Designing a minibinder against cytosolic iron-sulfur assembly component 2B

The binder covers a mostly helical surface of cytosolic iron-sulfur assembly component 2B, where nonpolar side chains lie among charged residues and neighbouring loops.

Target sequence: MAAGTRLENANPLVYQRSKDRPPSAREEDEAETDPIDHREIFDLIRSINDPEHPLSLEELNVVEPVRVHVNDEESTVTVAFTPTIPHCSMATLIGLSIKVKLLRSLPERFKVDVHITPGTHASEQAVNKQLADKERVAAALENSHLLEVVNQCLSGRL

Starting binder, 65 residues: NEDDTYMAAALAVVELINNPPRSRLGQIRALRMLIAVLRENAHGKYRADFEHMIRILERILARLQ

Backbone model:
């Protein structure tokens, strides 16, 4: 469990490269559009923190590269995540964190499907149905000040 | 309905956690407000889910105080 120390050191040495990134033209040609692949998706979600602990989803093994699937031709991304807690409220929050991150980071053409790894949670179907309600999720994301909207809806006095 | 209320609350919790106010005082105020709203709605079908969200937010709040 060397907690990725070699990887982090190697990656920090490589991360200095974010400033001296090799000219990508030499690799592939700037005129060519690189398809989004599953490693890029995993990089977007691996550092999301657990809602309760100062640990990332990767560190908790909630997200794994093998459970990320991308079909760039059909503009679809599918992520299966594995909650460490069997209660559904945590699973929905984790799934929403992933979905929101991807929806904000990817081109609008992408359809993002986030679901629980089959057979790993007692409320799998209910959580997946909540995460699949794209219209409700998208509408909430278009509103700035979600806290204000929630307060209005939940206070309901008027 | 209860399902809409729960989803709105869950999204608000996620948004607060991922995009908190920049100041510590602003974070404390937002956490207290959301916790109060969640408490008012911690009943019915989703009572346990609301209680779990409240505990998550209370732990974050405690670290800020």
């Amino acid at each position: 469990m060397a907690a990725g120390t070699r990887l982090e050191n190697a990656n920090p040495l490589v991360y200095q490269r974010s400033k001296d990134r090799p000219p990508s033209a030499r690799e592939e040609d700037e005129a060519e559009t690189d398809p989004i692949d599953h490693r890029e998706i995993f990089d977007l979600i691996r550092s999301i923190n657990d809602p309760e602990h100062p640990l990332s989803l990767e560190e908790l093994n909630v997200v794994e590269p093998v459970r990320v699937h991308v079909n760039d031709e059909e503009s679809t991304v599918t992520v299966a995540f594995t909650p460490t807690i069997p209660h559904c409220s945590m699973a929905t929050l984790i799934g929403l964190s992933i979905k929101v991150k991807l929806l904000r980071s990817l081109p609008e053409r992408f359809k993002v499907d986030v679901h629980i790894t089959p057979g790993t949670h007692a409320s799998e179907q209910a959580v997946n149905k909540q995460l699949a309600d794209k219209e409700r999720v998208a509408a909430a994301l278009e509103n700035s000040h979600l806290l204000e909207v929630v307060n209005q809806c939940l206070s309901g006095r008027l | 309905n209860e399902d809409d209320t729960y989803m709105a609350a869950a999204l608000a919790v996620v948004e607060l956690i991922n995009n908190p106010p920049r100041s510590r005082l602003g974070q404390i105020r937002a956490l207290r407000m959301l916790i109060a709203v969640l408490r008012e709605n911690a009943h019915g079908k989703y009572r346990a889910d609301f209680e779990h969200m409240i505990r998550i937010l209370e732990r974050i709040l405690a670290r800020l105080q």

Every structure and outcome here is a computed view of the interface, and none is a laboratory measurement. Each trial mutates the parent, meaning the best binder so far, and is judged against it.

Problem 1. Binder Met33, in helix 2, has no stable contact with the target. Would M33Y strengthen the binder's grip?

Solution. No, predicted binding stays roughly where it was, and the parent is kept. Tyr33 also finds no lasting partner, which may explain why, although binder His52 gains a hydrogen bond to target Glu52.

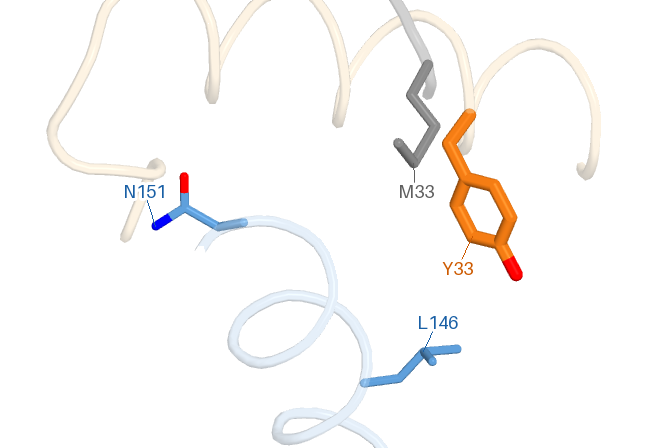
M33Y near target Leu146 and Asn151, with the old side chain gray, the new one orange and target residues blue. Only one of the repeated predictions is pictured each time, with dashes for its possible hydrogen bonds; a bond that most other predictions lack is treated as absent in the text.

Problem 2. Binder Asn18, in helix 1, grazes target Ser97, while Met33 remains unengaged. How does N18Q/M33R affect recognition of the target?

Solution. Predicted recognition improves, and this becomes the parent. Gln18 hydrogen-bonds to the backbone of target Ser97, and Arg33 rests against target Cys153. Longer reach may help at either position, but their contributions cannot be separated.

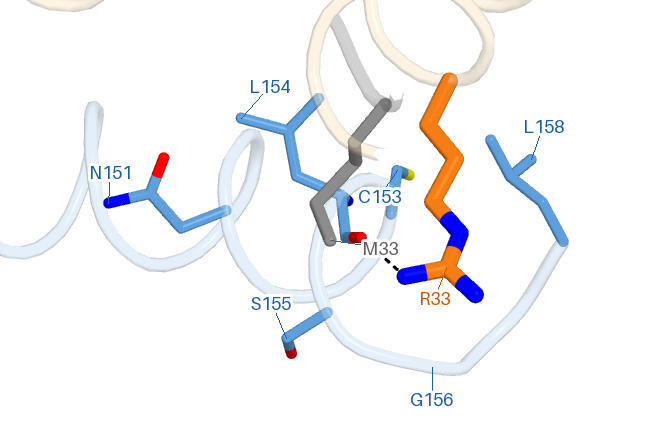
M33R beside target Cys153, Leu154 and Leu158.

Problem 3. Binder Met7, in helix 1, lies against target Leu96, Arg136 and Val137. Does M7H make the binder stick better?

Solution. No, modelled binding is worse, so the parent stays. His7 meets target Gln130 and Arg136 but leaves both nonpolar partners, and binder Arg59 loses its salt bridge to target Glu52. Flexible methionine probably suits this greasy patch better than a polar ring.

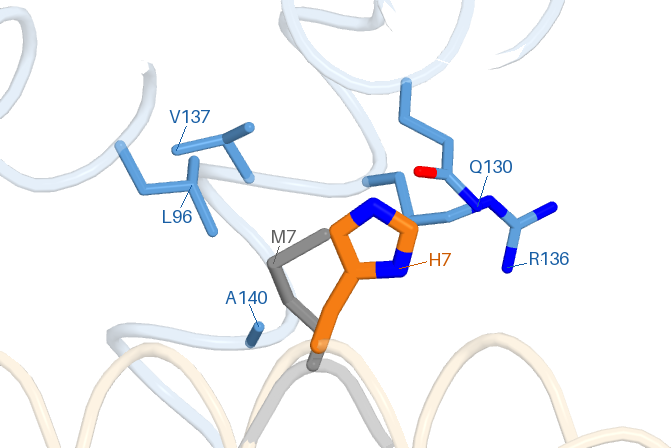
M7H among target Leu96, Gln130, Arg136 and Val137.

Problem 4. Binder Val14, in helix 1, contacts target Ser97 and Val100. Does V14L favour binding or disfavour it?

Solution. It strongly disfavours predicted binding and is dropped. Leu14 contacts target Leu93, Leu96 and Ser97. New hydrogen bonds form elsewhere, but the binder's Gln18 hydrogen bond and Arg59 salt bridge disappear. The larger side chain may disturb a close fit between helices.

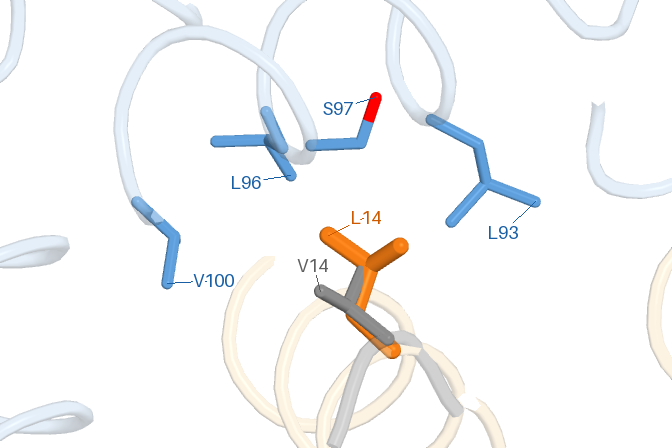
V14L facing target Leu93, Leu96, Ser97 and Val100.

Problem 5. Binder Ile60, in helix 3, only brushes target Pro51. Does I60R reduce affinity?

Solution. No, computed affinity rises greatly, giving a new parent. Arg60 merely skims target Asp50 and Pro51, while binder Gln18 switches its hydrogen bond from the backbone of target Ser97 to that of Asn49. Positive charge may suit this acidic loop, though the sparse contacts do not explain so large a gain.

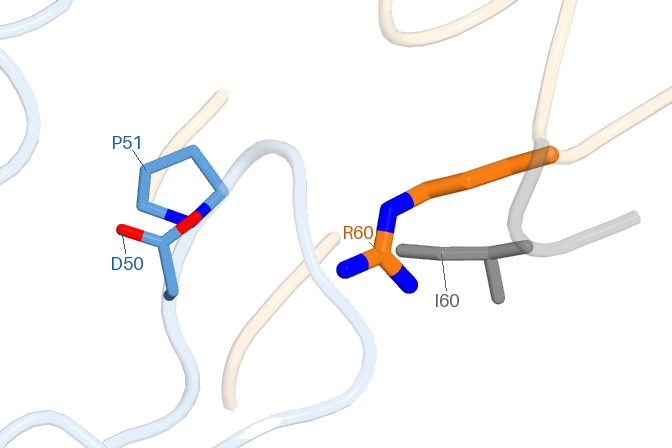
I60R beside target Asp50 and Pro51.

Problem 6. Binder Ala30, in helix 2, touches target Cys153, and Ile56, in helix 3, sits against target Pro51 and Met90. Would A30V/I56W strengthen the grip?

Solution. No, the predicted grip is much weaker, and the parent stands. Val30 contacts target Leu154 instead. Trp56 keeps both partners and hydrogen-bonds to the Pro51 backbone, while binder Gln18 returns to target Ser97. Extra bulk at either site may unsettle the fit.

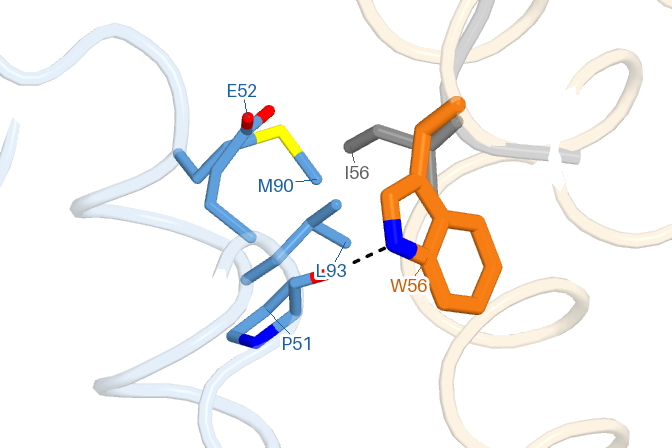
I56W near target Pro51, Glu52 and Met90.

Problem 7. Binder Leu34, in helix 2, lightly contacts target Leu146 and Val150. What does L34K do to recognition?

Solution. Modelled recognition suffers, so Leu34 stays. Lys34 holds no stable contact, the binder shifts, and its Ala12 and Pro21 lose target Leu146 and Leu154, respectively. A charge is probably unwelcome beside this nonpolar helix face.

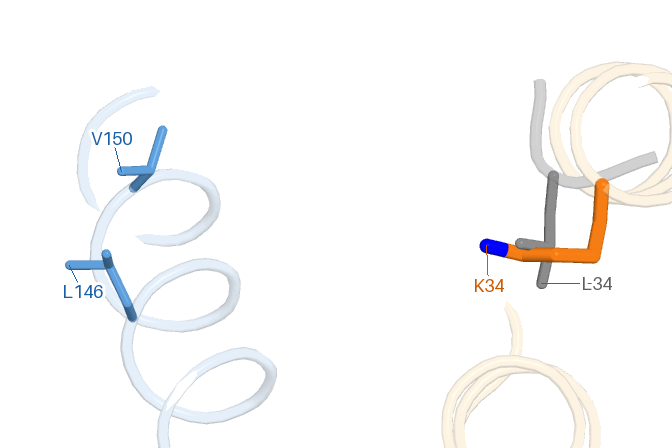
L34K opposite target Leu146 and Val150.

Problem 8. In binder helix 1, Ala10 grazes target Leu93 and Leu96, and Val14 now rests on target Leu93 and Ser97. Does A10N/V14L make the binder stick better?

Solution. No, predicted binding is far worse, and neither mutation is kept. Asn10 meets target Leu96, and Leu14 meets Leu96, Ser97 and Val100, but binder Ile17 and Gln18 lose their hold on target Pro51 and Asn49. V14L fared badly alone and could account for this, leaving the effect of Asn10 unknown.

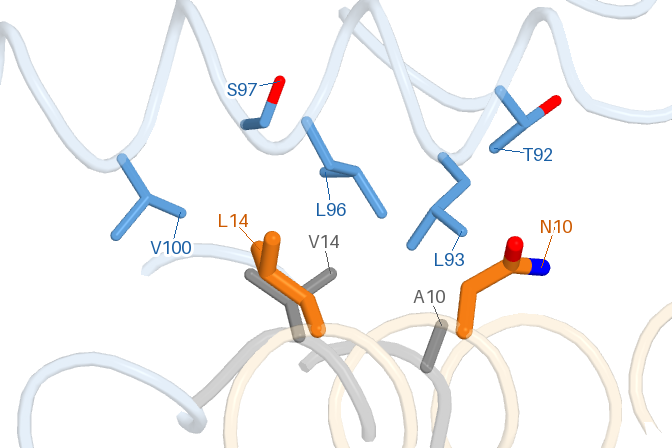
A10N/V14L against target Leu93, Leu96, Ser97 and Val100.

Problem 9. Binder Ile17, in helix 1, leans on target Pro51. Binder His52, in helix 3, hydrogen-bonds to target Glu52 and Ser89 and lies against Ser89 and Met90. Does I17V/H52N favour binding or disfavour it?

Solution. It favours predicted binding and becomes the parent. Val17 only skims target Asn49 and Pro51, while Asn52 keeps just the packing and hydrogen bond with target Ser89. These reduced contacts do not explain the gain, and neither mutation can be credited alone.

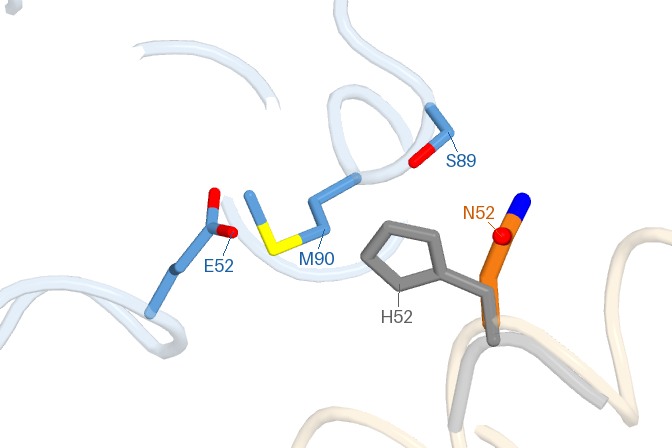
H52N near target Glu52, Ser89 and Met90.

Problem 10. Binder Ala10 still scarcely reaches target Leu93 and Leu96. Does A10L reduce affinity?

Solution. No, computed affinity seems steady, and the parent is unchanged. Leu10 packs against target Thr92, Leu93 and Leu96, but binder Tyr6 loses Thr92, and binder Val14 and Met53 lose Leu93. Gains and losses plausibly cancel.

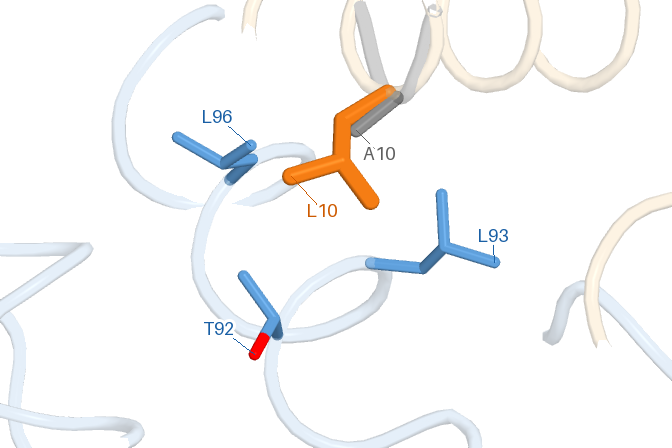
A10L facing target Thr92, Leu93 and Leu96.

Problem 11. Binder Gln18 hydrogen-bonds to the backbone of target Asn49, and Ala30 touches target Cys153. Would Q18M/A30I strengthen the grip?

Solution. No, the modelled grip weakens, and both are dropped. Met18 lies along target Ser97 and Lys101, and Ile30 meets target Leu147. Methionine's side chain cannot donate the lost hydrogen bond, a likely cost, though bulk at position 30 may also matter.

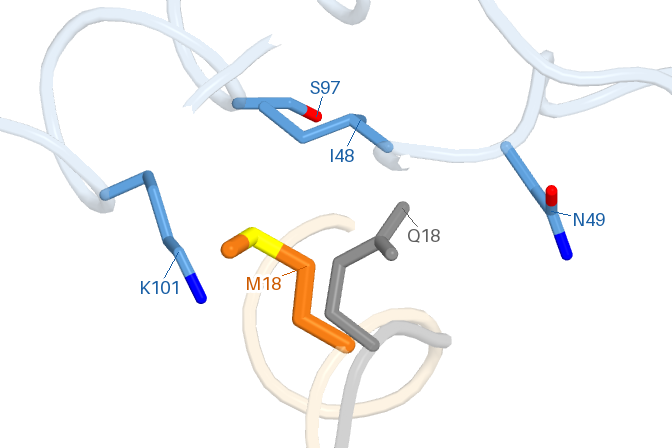
Q18M near target Asn49, Ser97 and Lys101.

Problem 12. Binder Arg33 now rests on target Val149. How does R33F affect recognition?

Solution. Predicted recognition suffers severely, so Arg33 stays. The binder docks differently, with Phe33 against target Asp50, Pro51, Leu93 and Ser97. The ring may encourage a competing arrangement, but tyrosine was neutral in the starting design, so aromaticity alone is no explanation.

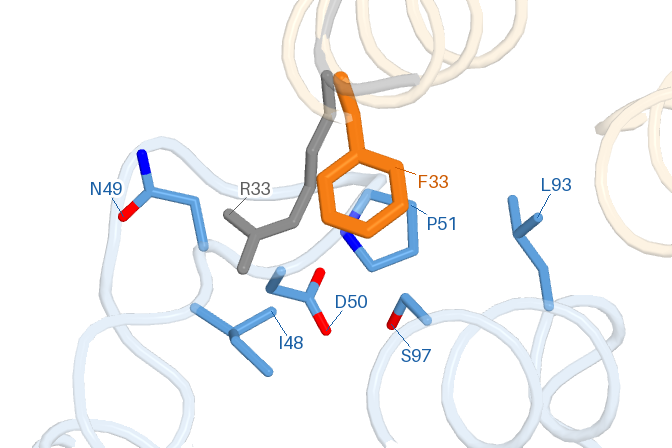
R33F near target Asp50, Pro51, Leu93 and Ser97, with the old binder overlaid on the new pose.

Problem 13. Binder Gln18 bonds to the backbone of target Asn49, and Leu34 contacts target Val150. Does Q18Y/L34F make the binder stick better?

Solution. No, computed binding is much worse, and the parent remains. Tyr18 keeps the bond and adds target Ile48 and Ser97, while Phe34 touches target Leu146 and Val150. However, the binder shifts and its Met7 loses target Val137, suggesting that one or both rings are too bulky.

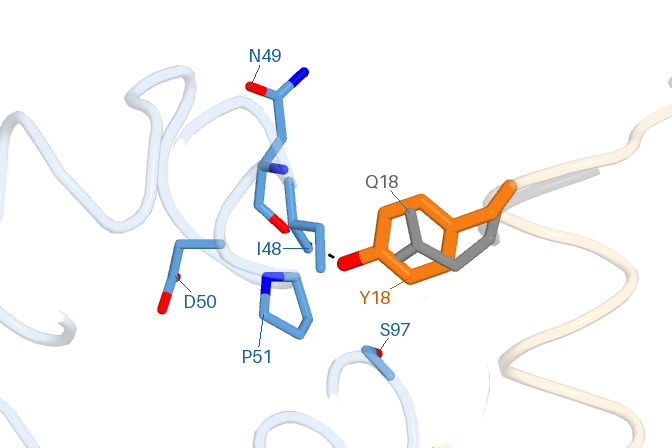
Q18Y beside target Ile48, Asn49 and Ser97.

Problem 14. Binder Leu11, in helix 1, nestles among target Leu96, Ala140 and Leu141, and Arg33 touches target Val149. Does L11K/R33K favour binding or disfavour it?

Solution. It heavily disfavours predicted binding and is discarded. Lys11 gives up that packing and sits near the positive charge of target Arg104, while Lys33 meets target Cys153. Lost packing and repulsion at position 11 are plausible causes, although neither mutation is tested alone.

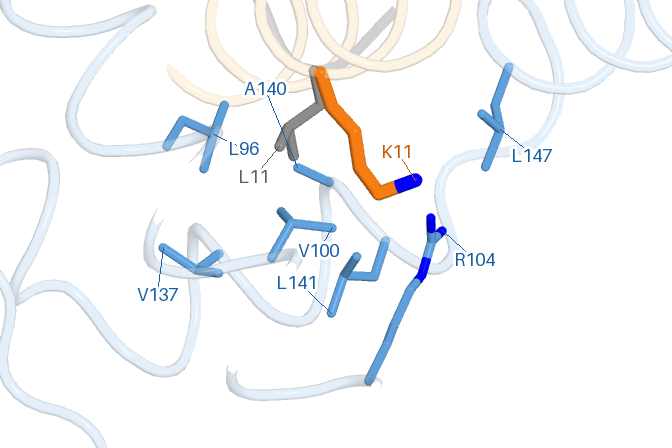
L11K among target Leu96, Arg104, Ala140 and Leu141.

Problem 15. Binder Val14 contacts target Leu93, Leu96 and Ser97, and Gln18 holds the backbone of target Asn49. Does V14S/Q18Y reduce affinity?

Solution. Yes, predicted affinity falls sharply, and the parent is kept. The binder cannot be placed reliably, so its new contacts are unknown. Serine offers less nonpolar surface and tyrosine adds bulk, and either could contribute.

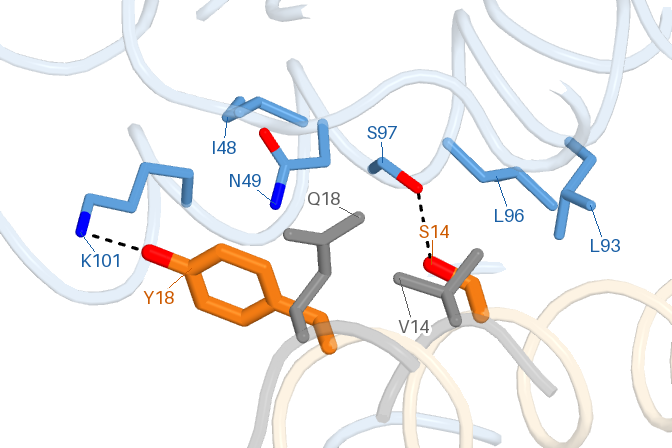
V14S/Q18Y with target Asn49, Leu93, Leu96 and Ser97.

Problem 16. Binder Ala12, in helix 1, sits against target Leu146 and Leu147, and Pro20, in the following loop, brushes target Leu154. Would A12F/P20M strengthen the grip?

Solution. No, the modelled grip is far weaker, and neither is retained. Phe12 contacts target Leu146, Val149 and Val150, while Met20 has no regular partner. The ring may crowd the target helix, or losing proline may loosen the binder's loop.

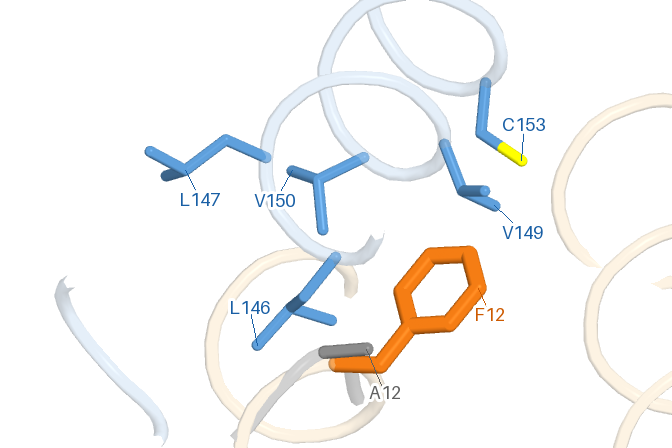
A12F against target Leu146, Leu147, Val149 and Val150.

Problem 17. Binder Arg33 touches target Val149, and Arg59, in helix 3, now lies against target Leu7. What is the effect of R33Q/R59K on recognition?

Solution. Predicted recognition looks essentially the same, so the parent stays. Gln33 contacts target Val150, and Lys59 forms a salt bridge with target Glu52. These long polar side chains may simply trade comparable interactions.

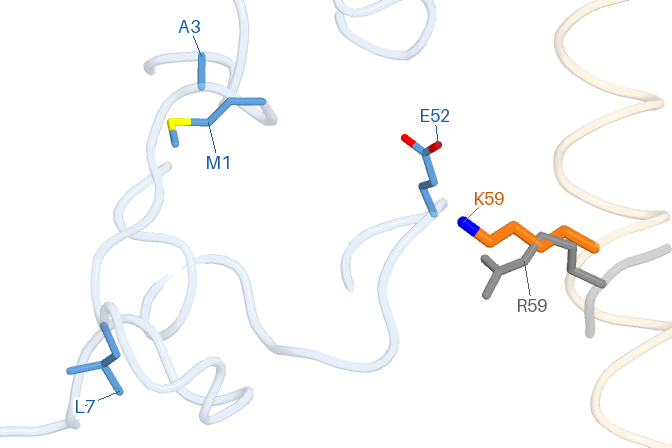
R59K near target Leu7 and Glu52.

Problem 18. Binder Val17 lightly touches target Asn49 and Pro51. Does V17N make the binder stick better?

Solution. No, computed binding worsens, and Val17 stays. Asn17 hydrogen-bonds to the backbone of target Asn49, but binder Gln18 moves from there to target Ser97, and binder Arg60 loses a bond to the backbone of target Pro51. The new amide seems to compete with its neighbour.

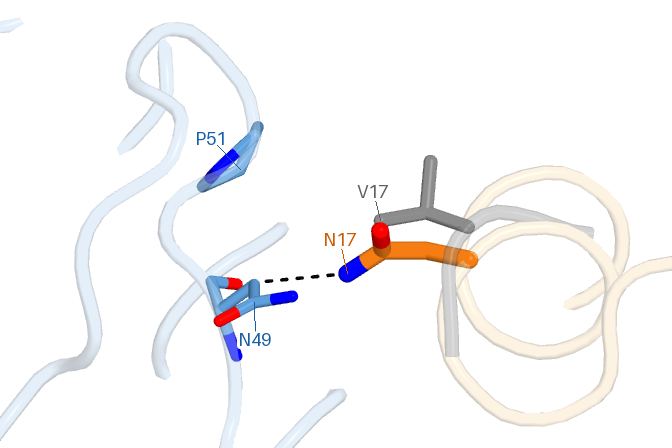
V17N beside target Asn49 and Pro51.

The best design comes from trial 9 and carries I17V/N18Q/M33R/H52N/I60R. It is predicted to bind far better than the start, with a confidently modelled interface.

Final sequence: NEDDTYMAAALAVVELVQNPPRSRLGQIRALRRLIAVLRENAHGKYRADFENMIRILERRLARLQ

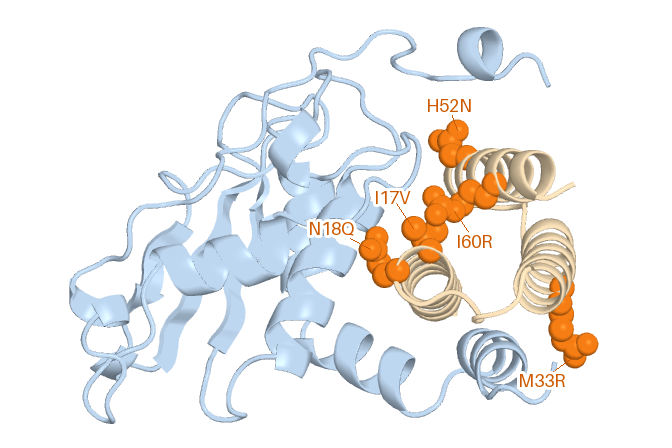
The final complex, with the target pale blue, the binder pale orange and side chains that differ from the start as orange spheres.

The predictions favour a nonpolar face on binder helix 1, with Met7, Leu11 and compact Val14 covering target Leu93, Leu96, Val137, Ala140 and Leu141. Binder Asp4 and Glu15, neither varied here, flank it with salt bridges to target Arg136 and Arg104. Small Ala12 and Ala30, along with Leu34, meet the target helix from Leu146 to Leu154, where position 33 accepts arginine or, apparently, glutamine. At the target's loops, the favoured design uses hydrogen-bond donors: Gln18 to the Asn49 backbone, Asn52 to Ser89, and Arg60, the only mutation to bring a gain by itself, to the Pro51 backbone.

The predictions argue against histidine at binder position 7, leucine at 14, a competing amide at 17, phenylalanine at 33 and lysine at 34. Paired mutations also cast doubt on lysine at 11, serine at 14 and added bulk at 12, 18, 30, 34 or 56. On this surface, a new contact seems worth little when it displaces existing ones.